# Residue replacements in a minibinder for a bacterial protein-tyrosine-phosphatase

The target is a protein-tyrosine-phosphatase from Pseudomonadota, possibly one domain of a larger protein. The site lies on helices and adjoining loops near its C-terminal end, where hydrophobic side chains sit among lysines and an arginine.

Target sequence: MIHEVRPNLWIGSLQGASEALQKPHSSFTHAVSCIEICPRLRQGIVQLHIPVSDNPDESLLAHFQTVCEFINQAHQKQGKVIVHCEQGISRSAALIAAHLIQHEDMNVKQALLAVYSAKPAAKVNPWFVRDLVDWHQHHVLNS

Starting minibinder, 64 residues: MKFVLLLDDDGRLVLVPKEEVKENKEKYRDYLLVMVSVGEKDPDEALKTNSQEEIDEFKKELGV

Structure prediction before any mutation:
Amino acid sequence: MIHEVRPNLWIGSLQGASEALQKPHSSFTHAVSCIEICPRLRQGIVQLHIPVSDNPDESLLAHFQTVCEFINQAHQKQGKVIVHCEQGISRSAALIAAHLIQHEDMNVKQALLAVYSAKPAAKVNPWFVRDLVDWHQHHVLNS
Amino acid sequence: MKFVLLLDDDGRLVLVPKEEVKENKEKYRDYLLVMVSVGEKDPDEALKTNSQEEIDEFKKELGV
């Protein structure tokens, strides 16, 4: 399934994202695919591939800025963005939380709760929460 | 000893003994549960991203 976290910003599993994008009248314009192997999505979708697995040895920290810029640029063009991983539970939630930290000036707890309010099944793994804490510290120092 | 990883109102990760949270639910009710530690992790390694002084002091107060 897919869930709206903010206007024109959605979270989903690979299956949910694929189904939503394949509909003939889909209004989605951009996708962030955080998954090991880049999926083939509907033609004409602007896709950002983040090749990160969901395991303790991985980190999203180096990707947060690129993802935030991608989402911001899409929204400047009135685009509709889906952020997905395999299950739509941890990686995609972490990426959206990172965006909320930068764009809405949230701390990590606020950002996670905003994502969890939209998708109650979401649960960001501890190693990605650690990345979000580091991201927030970078944001505070650079603001 | 088993720990829980919490996120406080300031956005800091804190590692708290599981029994401390069970015995003091009101103190931690507004913290966000991130993880329940399962298996062997070095508590000092797990605490590198948090306030180490506060967590180390808390750990000493609980004993064991």
């Amino acid at each position: 399934m897919i869930h709206e976290v903010r206007p024109n910003l959605w979270i989903g599993s690979l299956q949910g994202a694929s189904e939503a994008l394949q509909k003939p009248h889909s209004s989605f314009t951009h996708a962030v695919s955080c998954i090991e192997i880049c999926p083939r999505l509907r033609q004409g979708i602007v896709q950002l591939h983040i090749p990160v697995s969901d395991n303790p040895d991985e980190s999203l920290l180096a990707h947060f800025q690129t993802v935030c810029e991608f989402i911001n640029q899409a929204h400047q063009k009135q685009g509709k963005v889906i952020v997905h991983c395999e299950q739509g539970i941890s990686r995609s939630a972490a990426l959206i939380a990172a965006h909320l930290i930068q764009h809405e000036d949230m701390n990590v707890k606020q950002a996670l709760l905003a994502v969890y309010s939209a998708k109650p099944a979401a649960k960001v793994n501890p190693w990605f929460v650690r990345d979000l804490v580091d991201w927030h510290q970078h944001h505070v120092l650079n603001s | 000893m088993k720990f829980v990883l919490l996120l406080d109102d300031d956005g800091r990760l804190v590692l708290v003994p599981k029994e401390e949270v069970k015995e003091n639910k009101e103190k931690y009710r507004d913290y966000l549960l991130v993880m329940v530690s399962v298996g062997e992790k070095d508590p000092d390694e797990a605490l590198k991203t948090n306030s180490q002084e506060e967590i180390d002091e808390f750990k000493k107060e609980l004993g064991v």

Every structure and binding outcome here is computed, with no affinity measurement behind it. Each variant is built on, and compared with, the best design so far, called the incumbent.

## L7Q

Q: Binder L7, on the first strand, rests against target V108 and K109. What does glutamine do here?

A: Computed binding goes down, and the variant has no reliable docking pose. A polar amide is probably a poor partner for valine and the hydrocarbon stem of lysine. L7 stays.

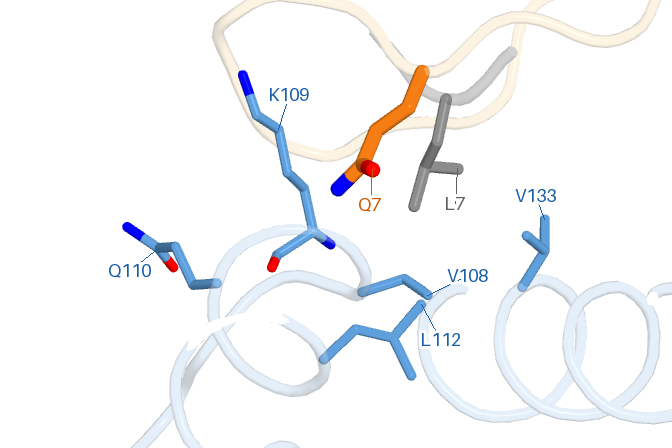
L7Q overlaid on the incumbent's pose near target V108, K109 and L112, with the old side chain gray, the new one orange and target residues blue. Throughout, dashed lines are the polar contacts of just the one model drawn; only those that persist from model to model count as bonds in the text.

## L13K

Q: On the second strand, binder L13 lies against target V129, R130 and V133. How does lysine fare?

A: The predicted effect is negative, so leucine is kept. The variant's placement is uncertain, but a positive charge beside two valines and an arginine is a plausible cause.

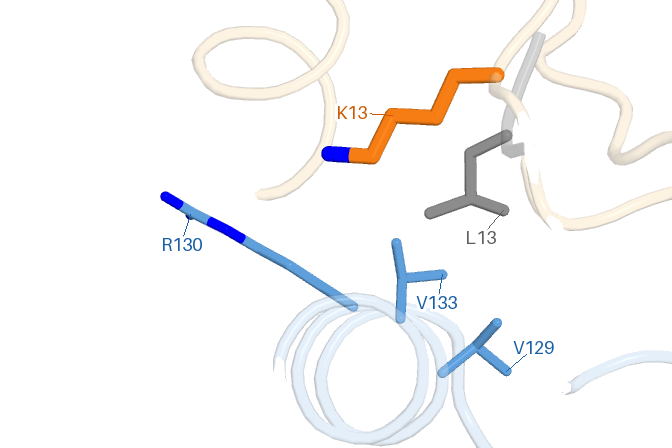
L13K with target V129, R130 and V133.

## L32K and T49S

Q: Binder L32, on the third strand, contacts target L112, while T49 in the second helix has no lasting target contact. What follows from lysine at 32 and serine at 49?

A: The variant is predicted to bind more weakly and is dropped. No dependable pose emerges. Losing a leucine-to-leucine contact seems the likelier cause, though the replacements are not tested separately.

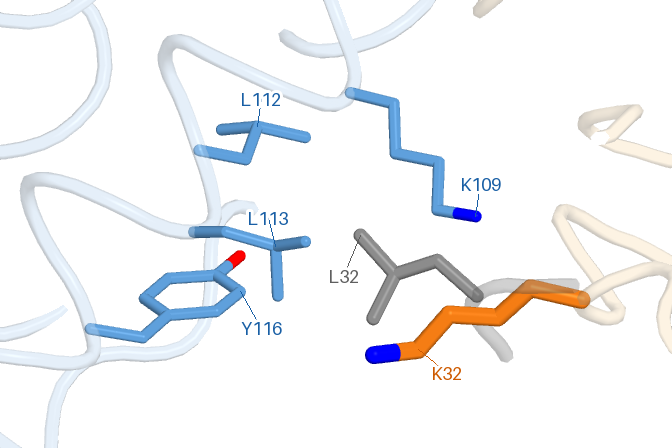
L32K superimposed on the incumbent's pose, with target K109, L112, L113 and Y116.

## L5W and D10E

Q: Binder L5, on the first strand, grazes target P126, and loop residue D10 grazes target N107. What happens with tryptophan at 5 and glutamate at 10?

A: Computed binding goes up, and this variant becomes the incumbent. W5 makes no consistent target contact, E10 brushes target N107 and H136, and binder L13 loses its contact with target R130. These shifts do not explain the gain, and neither replacement can be credited alone.

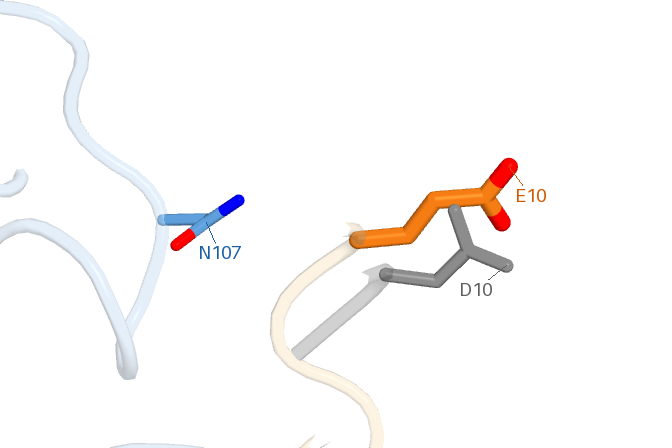
D10E beside target N107.

## K48G

Q: Binder K48, in the second helix, leans on target P56. Does removing its side chain matter?

A: Computed binding is about the same, and the incumbent keeps K48. Glycine only skims target P56 and W127, which suggests that the lysine contact contributes little.

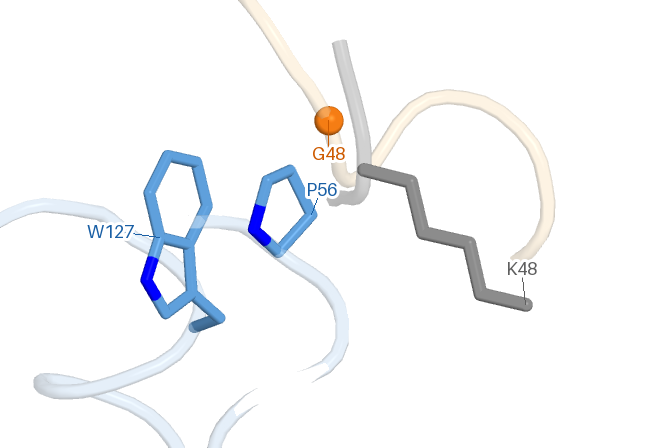
K48G with target P56 and W127.

## E10I

Q: Binder E10 makes light contact with target N107 and H136. What does isoleucine do in this loop?

A: The predicted effect is negative, and E10 remains. The complex cannot be modelled with confidence. A branched hydrophobic residue may suit this turn and its polar neighbours less well than an acidic one.

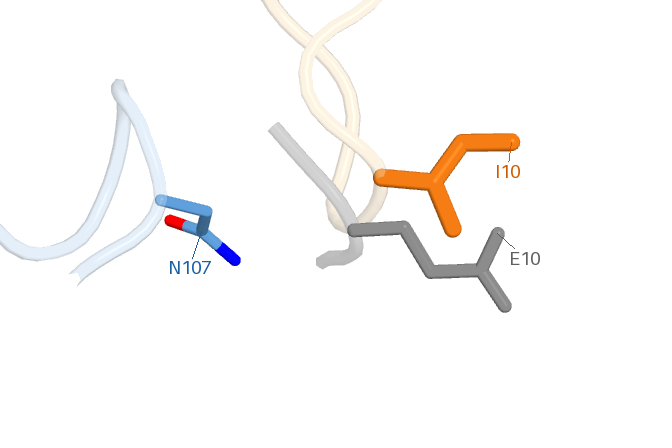
E10I beside target N107.

## G11A

Q: Binder G11, at the start of the second strand, sits lightly against target N107, V108, K109 and V133. What does adding a methyl group do?

A: Computed binding goes down sharply, leaving no trustworthy pose, so glycine stays. There may be no room for a side chain, or the turn may need backbone angles that glycine adopts most easily.

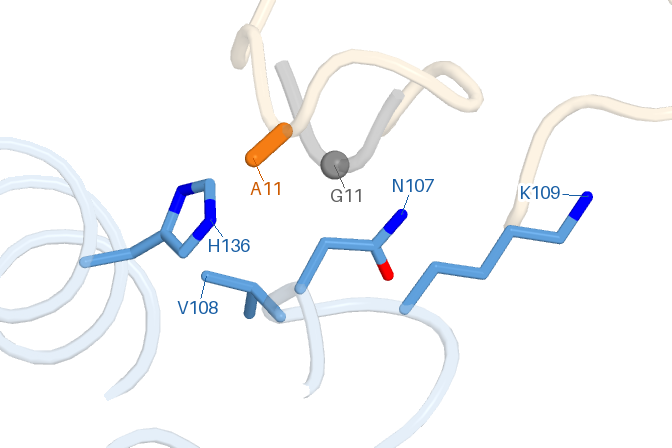
G11A with target N107, V108, K109 and H136.

## D8Y

Q: Binder D8, at the end of the first strand, has only a glancing contact with target K109. How does tyrosine compare?

A: This variant is predicted to bind much more weakly and is discarded. Its docking is unresolved. So faint a contact hardly explains the loss; aspartate may instead shape the binder's turn, as it often does by hydrogen bonding to nearby backbone.

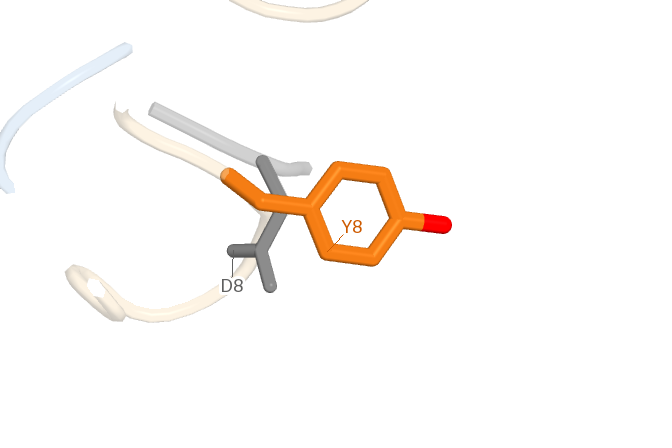
D8Y, with no target residue close enough to be drawn.

## L7Y and L47T

Q: In the incumbent, binder L7 contacts target V108, K109 and V129, and L47 in the second helix contacts target P126 and R130. What comes of tyrosine at 7 and threonine at 47?

A: The predicted effect is strongly negative, and both leucines stay. No convincing pose is found. Tyrosine may crowd its patch, and threonine may cover too little of the other, but their shares cannot be separated.

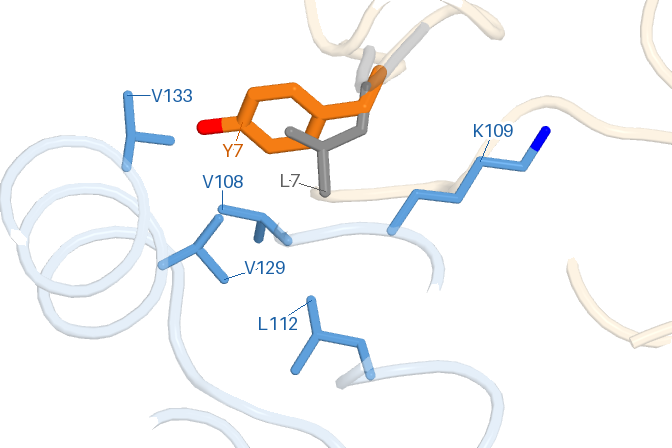
L7Y with target V108, K109, L112, V129 and V133.

## M35F

Q: Binder M35, on the third strand, rests on target P126. What changes with phenylalanine?

A: The predicted effect is roughly neutral, and M35 is retained. The new ring also rests on P126, while binder K59 comes near the like-charged target K123. Either hydrophobic side chain appears able to cover the proline.

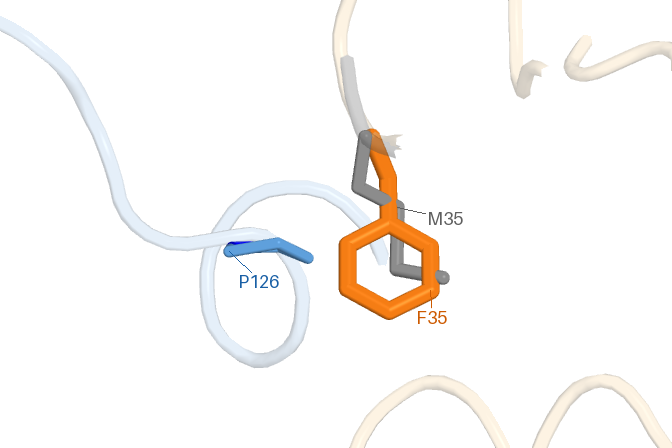
M35F beside target P126.

## L47Q

Q: Binder L47 lies against target P126 and R130. What does glutamine do there?

A: Computed binding goes down, so the incumbent stands. The variant has no well-defined position on the target. The proline ring and the arginine's stem probably favor a nonpolar partner over an amide.

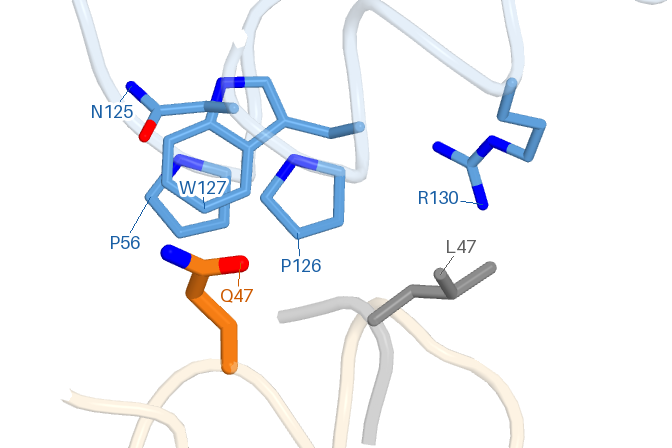
L47Q overlaid on the incumbent's pose, with target P56, N125, P126, W127 and R130.

## L15Q

Q: Binder L15, on the second strand, makes no persistent contact with the target. What is the effect of glutamine?

A: The variant is predicted to bind more tightly and takes over as incumbent. Q15 is also clear of the target, but binder L47 gains contact with target W127. Binder L32 loses contact with target K109, as binder K48 does with target P56. The benefit seems indirect, perhaps a small adjustment in how the binder sits.

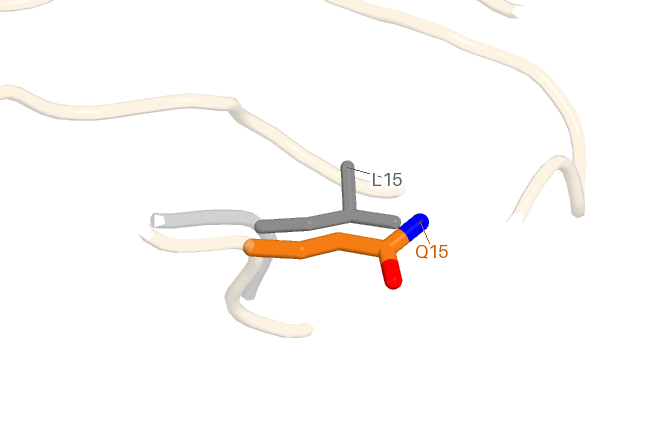
L15Q, with no target residue near enough to be shown.

## D8G and N50A

Q: Binder D8 brushes target K109, and loop residue N50 brushes target P126. What happens with glycine at 8 and alanine at 50?

A: The predicted effect is negative, and neither is adopted. G8 still brushes K109, while A50 has no regular target contact. A looser turn at position 8 is possible, but either replacement could be responsible.

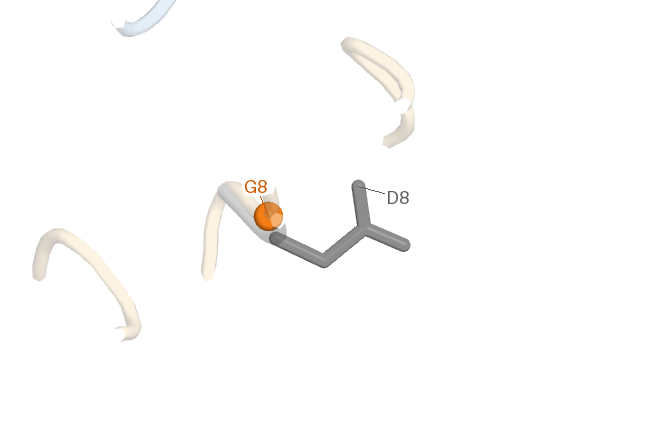
D8G, with no target residue within drawing range.

## V34F

Q: Binder V34, on the third strand, sits against target P126 and V129. How does phenylalanine fare?

A: Computed binding goes down steeply, and valine is kept. The variant finds no credible pose. The ring probably exceeds the space available, even though the same side chain is tolerated next door at 35.

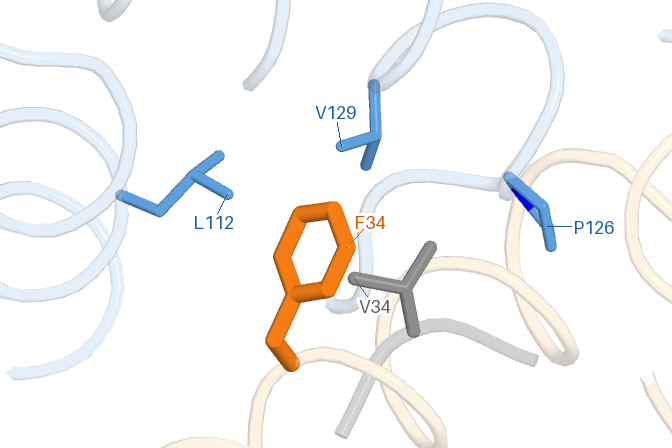
V34F superimposed on the incumbent's pose, with target L112, P126 and V129.

## P43I

Q: Binder P43, in the second helix, has no sustained target contact. What does isoleucine do?

A: The predicted effect is positive, making this the new incumbent. I43 lies against target R130, and binder L32 picks up target L113. Isoleucine likely reaches the arginine's hydrocarbon stem where proline cannot.

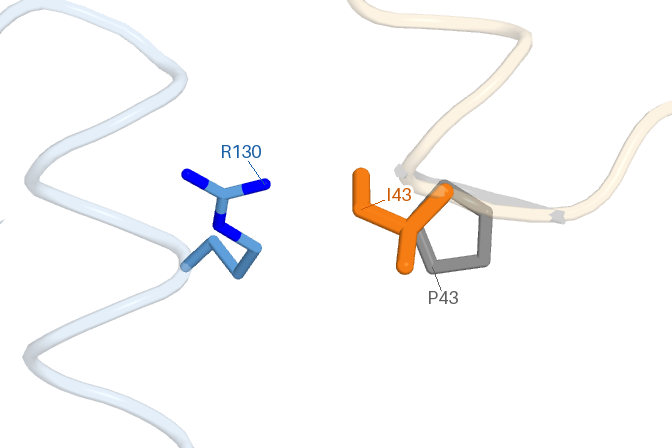
P43I beside target R130.

## I55L

Q: Binder I55, in the third helix, just reaches target K123. What follows from swapping it for its isomer, leucine?

A: Computed binding goes up by a large margin, and the replacement is carried forward. L55 has no stable target contact. Binder L13 gains contact with target V133, while binder L32 loses target L113. These changes do not account for so large a gain; leucine may favor the helix or fit the binder's interior better.

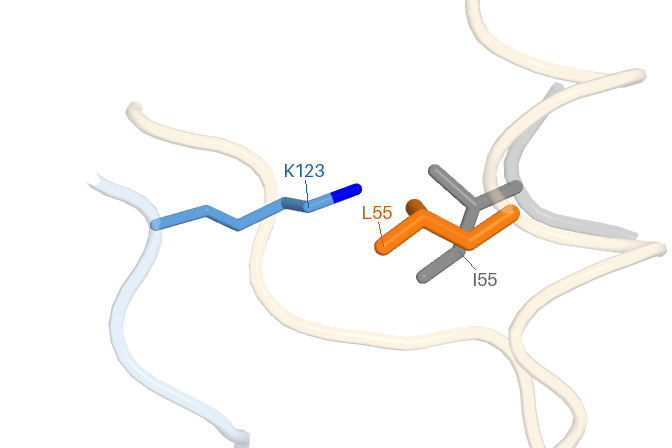
I55L near target K123.

## D8S

Q: Binder D8 still only grazes target K109. What does serine do in its place?

A: The variant is predicted to bind more weakly, so D8 stays. Serine grazes K109 too. With tyrosine also unfavorable, and glycine unfavorable as part of a pair, the carboxylate itself probably matters, through turn geometry or attraction to the nearby lysine.

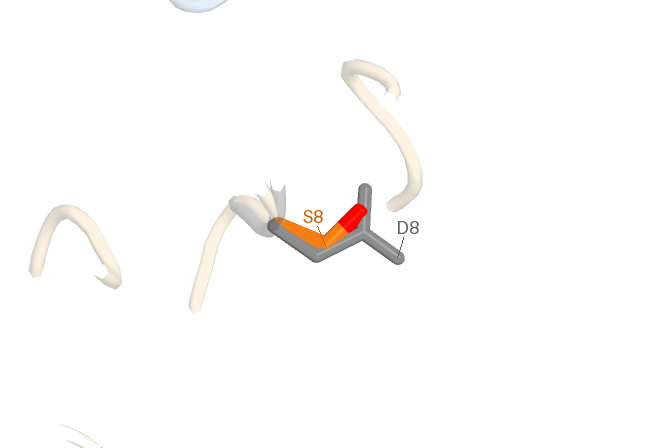
D8S, with no target residue close enough to appear.

## D9P

Q: Binder loop residue D9 makes a backbone hydrogen bond with target N107 and a salt bridge with target K109. How does proline compare?

A: Computed binding is essentially unchanged, and the incumbent keeps D9. Proline preserves the hydrogen bond but loses the salt bridge. Binder L7 gains target V129, and binder L32 gains target L113. The salt bridge may be dispensable, or the added packing may offset its loss.

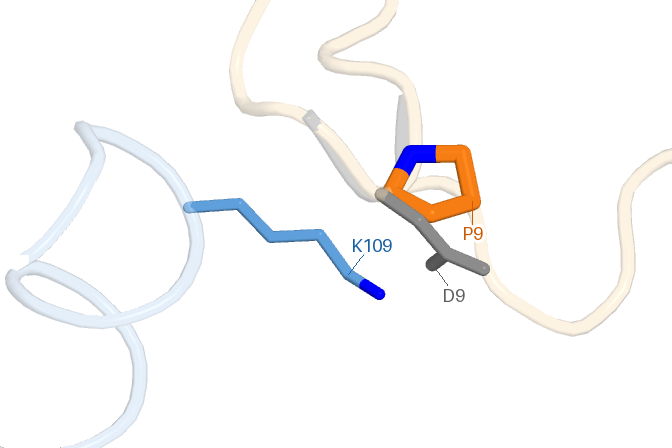
D9P beside target K109.

## L47F

Q: Binder L47 now contacts target P126, W127 and R130. What happens with phenylalanine?

A: The predicted effect is negative, and leucine remains. F47 keeps W127 and R130 but trades P126 for target P56, while binder Q52 meets target K123. Since glutamine also lowers computed binding, this position seems to need leucine's shape as well as its nonpolar character.

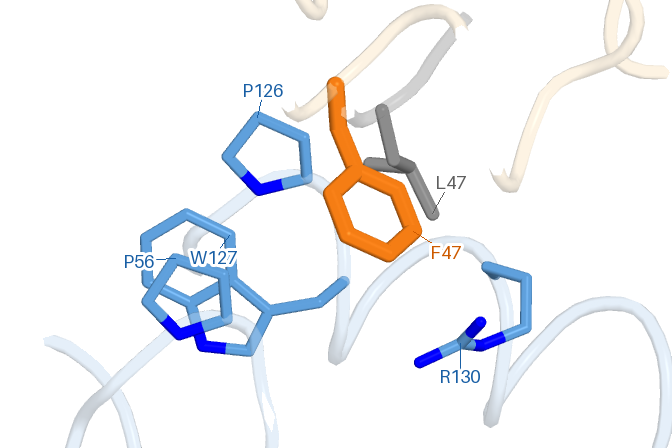
L47F with target P56, P126, W127 and R130.

## The final design

The best design overall carries L5W, D10E, L15Q, P43I and I55L. It is predicted to bind much more tightly than the start, with a confidently modelled interface.

Final sequence: MKFVWLLDDEGRLVQVPKEEVKENKEKYRDYLLVMVSVGEKDIDEALKTNSQEELDEFKKELGV

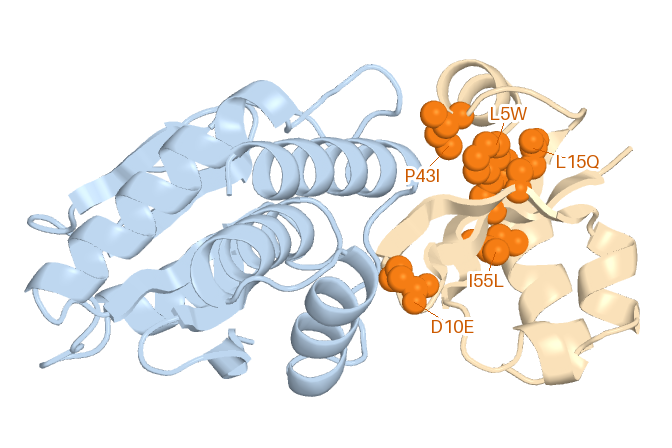
The final complex, with the target pale blue, the binder pale orange and side chains that differ from the start as orange spheres.

## What this target wants

The predictions favor aliphatic side chains along the binder's strands: L7 on target V108 and K109, L13 on target V133, L32 on target L112, and compact V34 on target P126 and V129. Binder position 35 covers target P126 with either methionine or phenylalanine. In the second helix, they favor L47 against target P126, W127 and R130, and I43 along target R130.

Polar contacts surround this packing in the final model. Binder D9 and E10 make backbone hydrogen bonds with target N107, and binder D30 makes one with target K109. Binder D9, D44 and D56 form salt bridges with target K109, R130 and K123, respectively, although the first can be lost without predicted cost and the others are untested. The binder's turn fares best with aspartate at 8, glycine at 11, and glutamate rather than isoleucine at 10.

The predictions argue against polar or charged replacements at binder positions 7, 13, 47 and possibly 32, and against aromatic rings at 8, 34 and 47. They also favor Q15 and L55, which hold no steady target contact, so positions away from the interface deserve attention too.